# An antibody against a helical face of restriction endonuclease subunit S

Let's begin with a glutamate. It sits on a helix with isoleucines close on either side, a negative charge in the middle of a greasy patch. It belongs to our target, restriction endonuclease subunit S from Cyanophyceae, of which we may be seeing just one domain.

Here is the target: MALPSNFDDLLNQIGIELNELNSILSQSIKIVRERINLFPENIILMQIYSTLNNYALFAQNTQRRTQEAIEYLANSENISEENIREFGEDLSEQLGRIIEAKIVVNTIRNRLEK

And here is the starting antibody Fv: VH: QVQLVQSGAEVKKPGASVKVSCKASGYTFTKYLMHWVRQAPGQGLEWMGRIYPKTGYTKYAPRLQDRVTMTRDTSTSTVYMELSSLRSEDTAVYYCARSDLSNQSLDYWGQGTTVTVSS VL: DVVMTQSPLSLPVTLGQPASISCKSSQSLLFLDLVNFLNWFQQRPGQSPRRLIYEASELASGVPDRFSGSGSGTDFTLKISRVEAEDVGVYYCMQSFQLPFTFGQGTRLEIK

Modelled complex:
């Protein structure tokens, strides 16, 4: 990979946080599906299920976009210092979005386990 | 068993900066958020911001965003809060406080660090 | 910013009698019909704040069960069923629903 070494830490953190987010999402979706089977008319469960699926889509899209950005930079021959700086800022923003998603989904998971 | 131990009192002049430390023990440092809250003499509490020690990700109160920086050192389980361009209004006791990721309720607090800004 | 309004600001109470503190938020703190992000803290003279209640009604570990929290949405109440001498201090509510997190003005509880 032809990226600057300071991006390796950001990419590693994004991978770790996405993996944790996906783990919490998988657990939470499983619980909600089981409860919908027991209480199929509960509108709140359906709202939670929809919210969790939206976060699952966000996680999938984030992983795909991050990989596409890495491949673009690795294959580009004329990357300016400005473009490298902009890429680092975008990675940091994506990491923040993943962390905020993890906070929300963790809140939902904790309430579901009660 | 959870302990948050802060650095000692500081006296500063207007325009200077202050950096307060908060050393955590008795729990997994990277699994919780750390917040900073201050209390001016005889007044209530003001939330300043938070850091996620696992990644260094921060969020700051908008009133302070231009002057506050929070950092951490995972090898020493320590968070830092730096406030620049100090004014007399920044005279306060500064607390670190922990929360989990979910409800962000401040479950354990440090002993507080008095910062006095005087000419 | 979410404005948190406490009442009363000063609360003299006779030992052994109940006490009640109100906290109102400028917007709902109820998340997905699951949880209210409303917290109560006690600050004894010269000490750091101590958490009493989280999620509006959950008693924190080590807090006596004479403390209770109730309410939902915008209106919340902290109750002490029988005030003891050690309960003297300032009580704060805090919302952790949206950034920046904000506190009420505080309620000073004193023994008559």

Nothing here is measured in a lab: structures and outcomes alike are computed. I write H: for the antibody's heavy chain and L: for its light chain, and target residues have no prefix. Numbering runs sequentially along each chain, so our glutamate is E100.

## The CDR-H3 loop

We first change N to V at position H:103, where the asparagine just grazes T107. In the prediction, this seems to help binding. The valine brushes N110, while neighbouring H:S102 gives up its hydrogen bonds to T107 and N110 and rests against N110 instead. Those contacts don't explain the gain, but the valine carries forward.

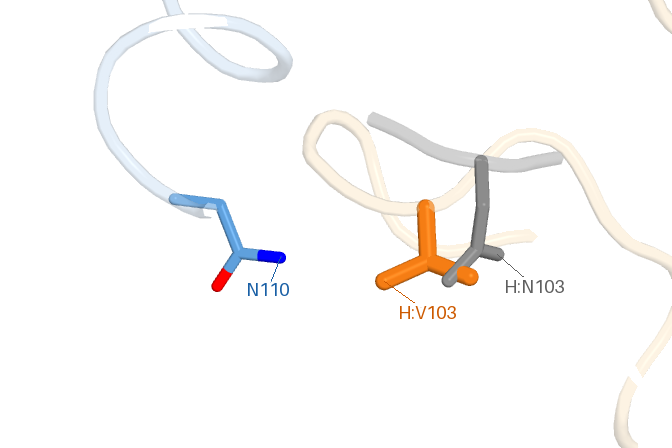
N to V at position H:103 beside N110, with the old side chain gray, the new one orange and the target blue. The close-ups each come from a single predicted structure, whose polar contacts are dashed; the text follows the consensus of the predictions, so the two can differ.

Next door, we change Q to P at position H:104, whose glutamine hydrogen-bonds to T107. This design is predicted to bind about as tightly as the best design so far, so we keep glutamine. Proline hardly reaches T107, and L:L34 loses a backbone hydrogen bond to R111. However, H:S102 and L:F31 gain contacts with T107, which may compensate.

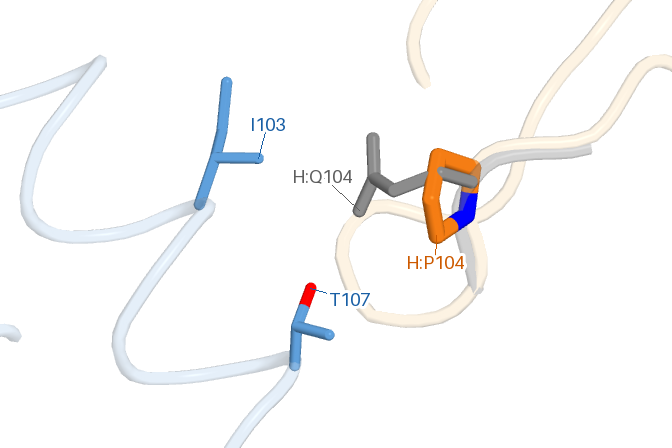
Q to P at position H:104, with I103 and T107.

## CDR-H2 and the neighbouring loops

Now take K to E at position H:59, a lysine at the fringe of E100. Applied to the best design so far, it strongly disfavors predicted binding. The new glutamate puts negative charge beside E100, which loses its salt bridge with H:R50 and its packing with H:Y57. Repulsion probably unsettles the whole cluster.

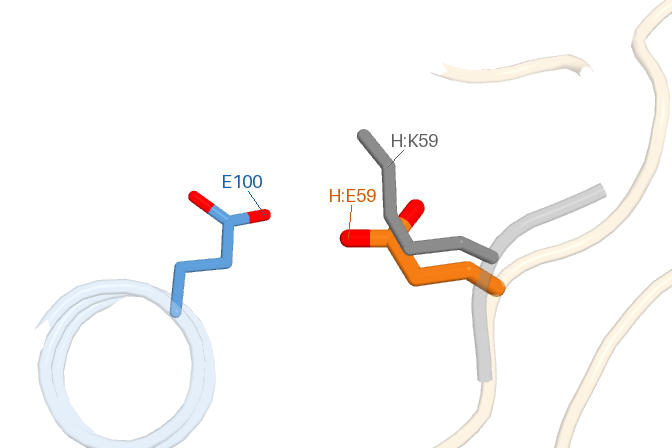
K to E at position H:59, beside E100.

What about T to V at position H:55, which lies against Q13, E17 and I99? I'd call it a loser for predicted binding. Valine keeps those neighbours and adds L95, but H:Y52 no longer leans on K102. The side chains are similar in size, so perhaps this partly polar spot prefers threonine's hydroxyl.

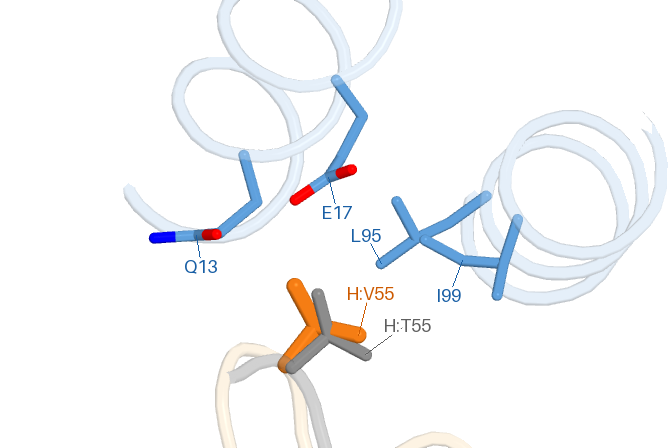
T to V at position H:55, among Q13, E17, L95 and I99.

We next combine T to S at position H:55, Y to H at position H:57 and L to V at position H:101. You've met the threonine; the tyrosine covers G96, I99 and E100 and hydrogen-bonds to E100, and the leucine touches I103. As far as modelled binding goes, the combination is very detrimental. No reliable arrangement of the complex emerges. Every side chain shrinks, plausibly uncovering the isoleucines, but we can't single out a culprit.

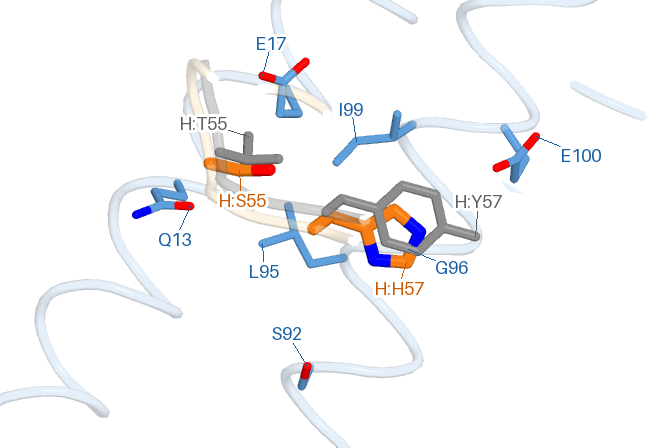
Y to H at position H:57 and T to S at position H:55, with Q13, E17, G96, I99 and E100.

We revisit Q to P at position H:104, adding L to V at position L:29 and E to D at position L:58. The glutamine bonds to T107, the leucine has no lasting target contact, and the glutamate skims R111 and K114. Together they seem not to matter for predicted binding, and none is kept. Proline again grazes T107 as its neighbours gain contacts there, while the new light-chain residues find no steady partner.

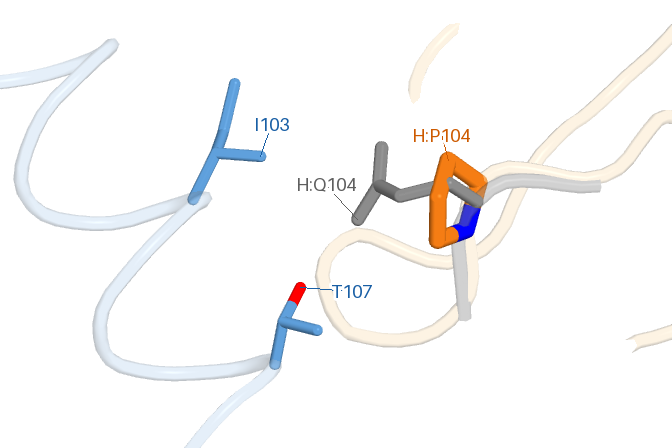
Q to P at position H:104 in the combined design, near I103 and T107.

Now comes S to L at position H:102, where serine nestles against N106 and N110. This design is expected to bind far less tightly than the best design so far. Its placement on the target is uncertain. I suspect leucine is too bulky and greasy for a close approach to these asparagines.

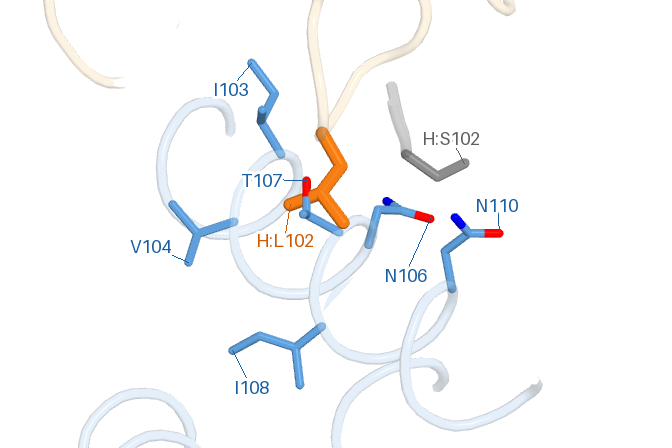
S to L at position H:102, laid onto the earlier design's pose, with N106, T107 and N110.

Back at our glutamate, we change R to W at position H:50, whose arginine forms a salt bridge with E100. This heavily disfavors computed binding. Tryptophan settles against I103, and H:K59 takes over pairing with E100. Apparently neither replaces a well-placed arginine.

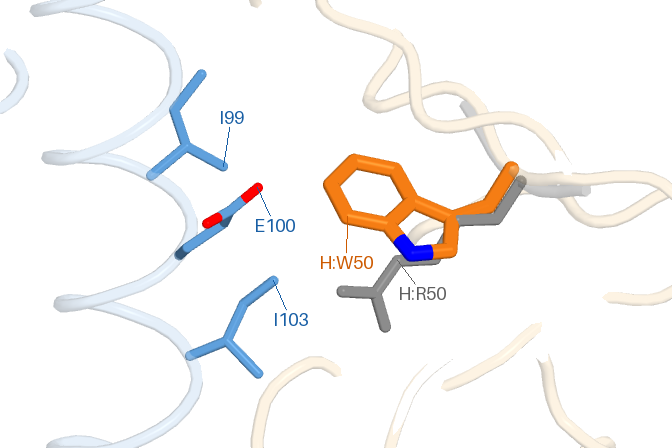
R to W at position H:50, with I99, E100 and I103.

## CDR-L1 and the heavy-chain tyrosines

Consider Y to G at position H:52, Y to L at position H:57 and L to F at position L:32. The tyrosines both touch I99 and hydrogen-bond to K102 and E100 respectively, while the leucine meets I108. I'd call this set a big loser for predicted binding. There is no trustworthy structure to inspect. Losing the tyrosine rings and hydroxyls is a plausible cause, though the larger light-chain residue could contribute.

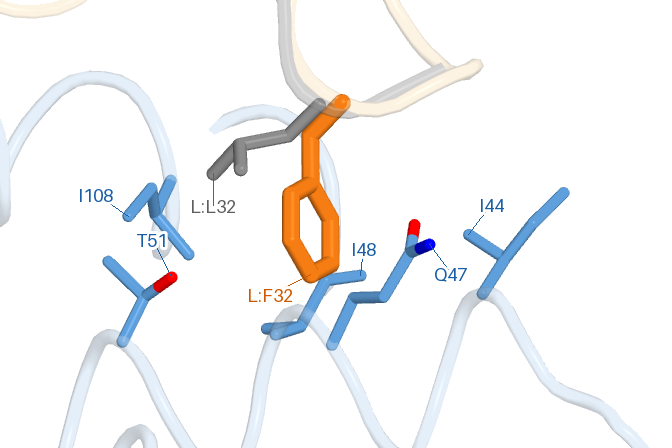
L to F at position L:32, laid onto the earlier design's pose, with I44, I48, T51 and I108.

Then we try F to L at position L:37, where the ring rests on T107. For modelled binding, this is beneficial, and we carry it forward. Leucine makes no steady target contact, L:F31 shifts from I108 to T107, and H:L101 comes off I103. The smaller residue may let the loop resettle, but the contacts offer no clear explanation.

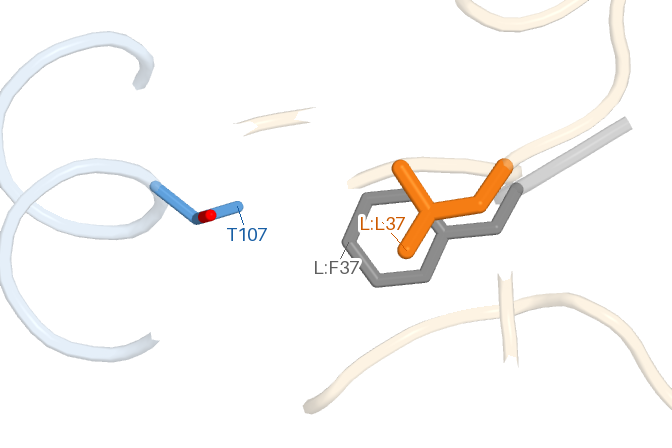
F to L at position L:37, beside T107.

Now we combine L to K at position H:33, Y to K at position H:57 and E to R at position L:55. The leucine grazes I103, the tyrosine covers the E100 patch, and the glutamate forms salt bridges with R111 and K114. In the prediction, these seem to hurt binding badly. The antibody finds no convincing placement. Arginine facing positive residues and lysines near isoleucines all look unfavorable, though we can't separate their effects.

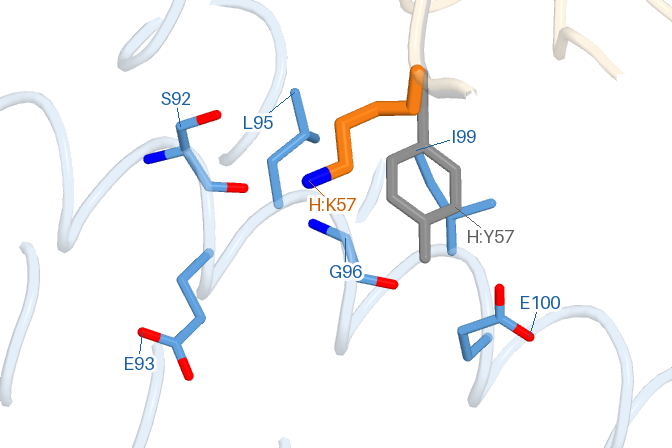
Y to K at position H:57, laid onto the earlier design's pose, with G96, I99 and E100.

Next is F to S at position L:31, whose ring now lies on V104 and T107. The complex is predicted to hold together much less tightly than the best design so far. Its geometry is unresolved, but a small polar serine probably leaves that surface uncovered.

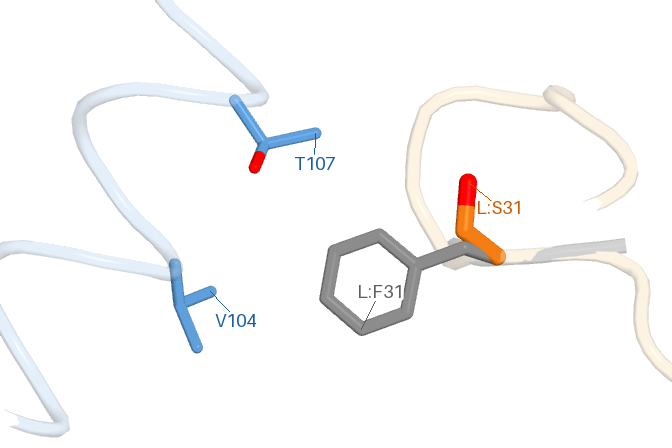
F to S at position L:31, with V104 and T107.

## The flanks of the site and the T107 patch

Here we change V to N at position H:103, V to G at position L:35 and E to D at position L:58. By now H:V103 has no steady target contact, L:V35 leans on R111, and L:E58 pairs with K114. The set is neutral for computed binding and isn't kept. Asparagine and glycine make no lasting contact, aspartate preserves the salt bridge, and H:S102 gains a backbone hydrogen bond to R111. Gains and losses may cancel.

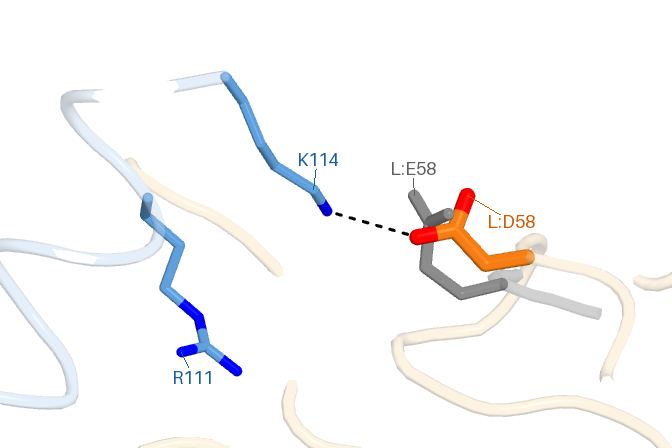
E to D at position L:58, with R111 and K114.

Try D to G at position L:33, where aspartate sits against I44. I'd call this neutral for predicted binding, so aspartate stays. Glycine scarcely touches I44, suggesting that a charged side chain gains little from this hydrophobic neighbour.

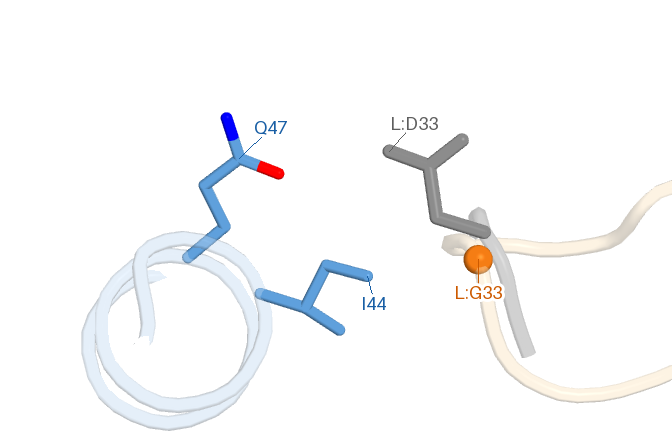
D to G at position L:33, with I44 and Q47.

Now take K to R at position H:54, Q to P at position H:104 and F to L at position L:31. The lysine pairs with E17 and E20 near the like-charged K102, the glutamine now brushes I103, and the phenylalanine covers V104 and T107. As far as predicted binding goes, the set is beneficial, and all of it carries forward. Arginine keeps the salt bridges, and proline and leucine both sit against T107. Elsewhere, H:L33 and H:L101 close onto I103, and L:L32 reaches T51. That suggests a snugger overall fit, without telling us which change produces it.

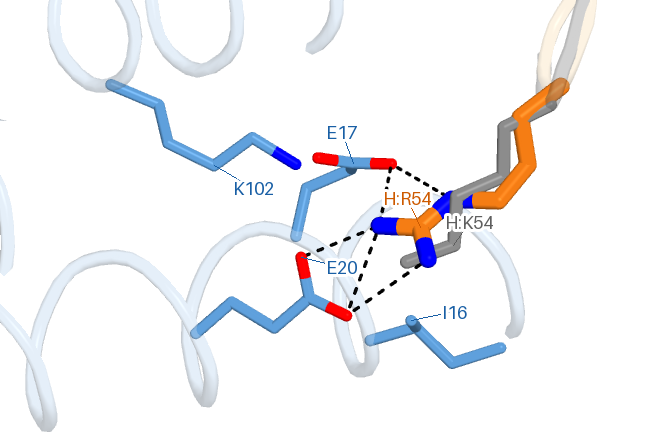
K to R at position H:54, with E17, E20 and K102.

Suppose we change only R to K at position H:54, where arginine pairs with E17 and E20. This seems to make no difference to modelled binding, and we retain arginine. Lysine forms the same salt bridges, so either positive side chain appears to serve.

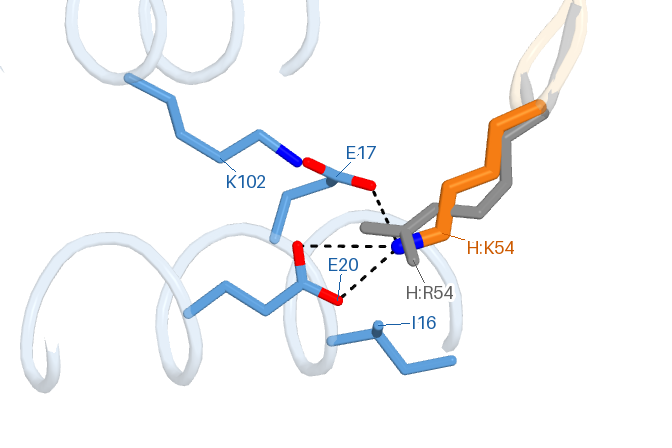
R to K at position H:54, with E17, E20 and K102.

We also try L to N at position L:31, where leucine rests on T107. This design is predicted to bind far more weakly than the best design so far. Asparagine only skims T107. Although H:Y52 gains a hydrogen bond to E17, H:P104 slips from T107, H:L33 from I103 and L:L32 from T51. As with serine, a polar residue here seems unable to support the fit.

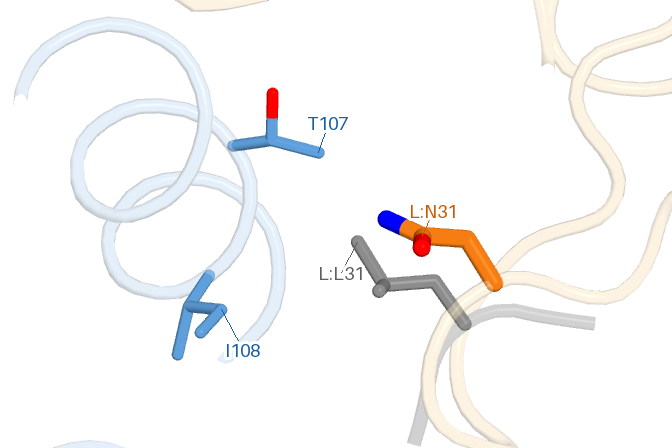
L to N at position L:31, with T107 and I108.

## The whole interface

The best design overall combines N to V at position H:103, F to L at position L:37, K to R at position H:54, Q to P at position H:104 and F to L at position L:31. Its interface is confidently modelled, and its predicted binding is far better than the starting design's.

Here is its sequence: VH: QVQLVQSGAEVKKPGASVKVSCKASGYTFTKYLMHWVRQAPGQGLEWMGRIYPRTGYTKYAPRLQDRVTMTRDTSTSTVYMELSSLRSEDTAVYYCARSDLSVPSLDYWGQGTTVTVSS VL: DVVMTQSPLSLPVTLGQPASISCKSSQSLLLLDLVNLLNWFQQRPGQSPRRLIYEASELASGVPDRFSGSGSGTDFTLKISRVEAEDVGVYYCMQSFQLPFTFGQGTRLEIK

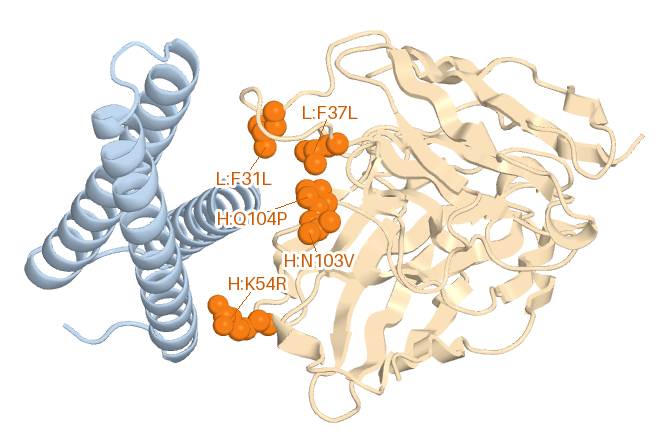
The final complex, with the target pale blue, the binder pale orange and side chains that differ from the start as orange spheres.

So what does this target want? Around E100, the predictions favor arginine at H:50, with tyrosines at H:52 and H:57 covering I99, although those tyrosines are only changed in combinations. They favor a hydrophobic residue at L:31 against T107, a small serine at H:102, threonine over valine at H:55, and leucine over phenylalanine at L:37. On the flanks, the favored designs match charges: lysine or arginine at H:54 faces E17 and E20, and glutamate at L:55 faces R111 and K114. And the predictions steer us away from negative charge at H:59, tryptophan at H:50, bulk at H:102 and small polar side chains at L:31.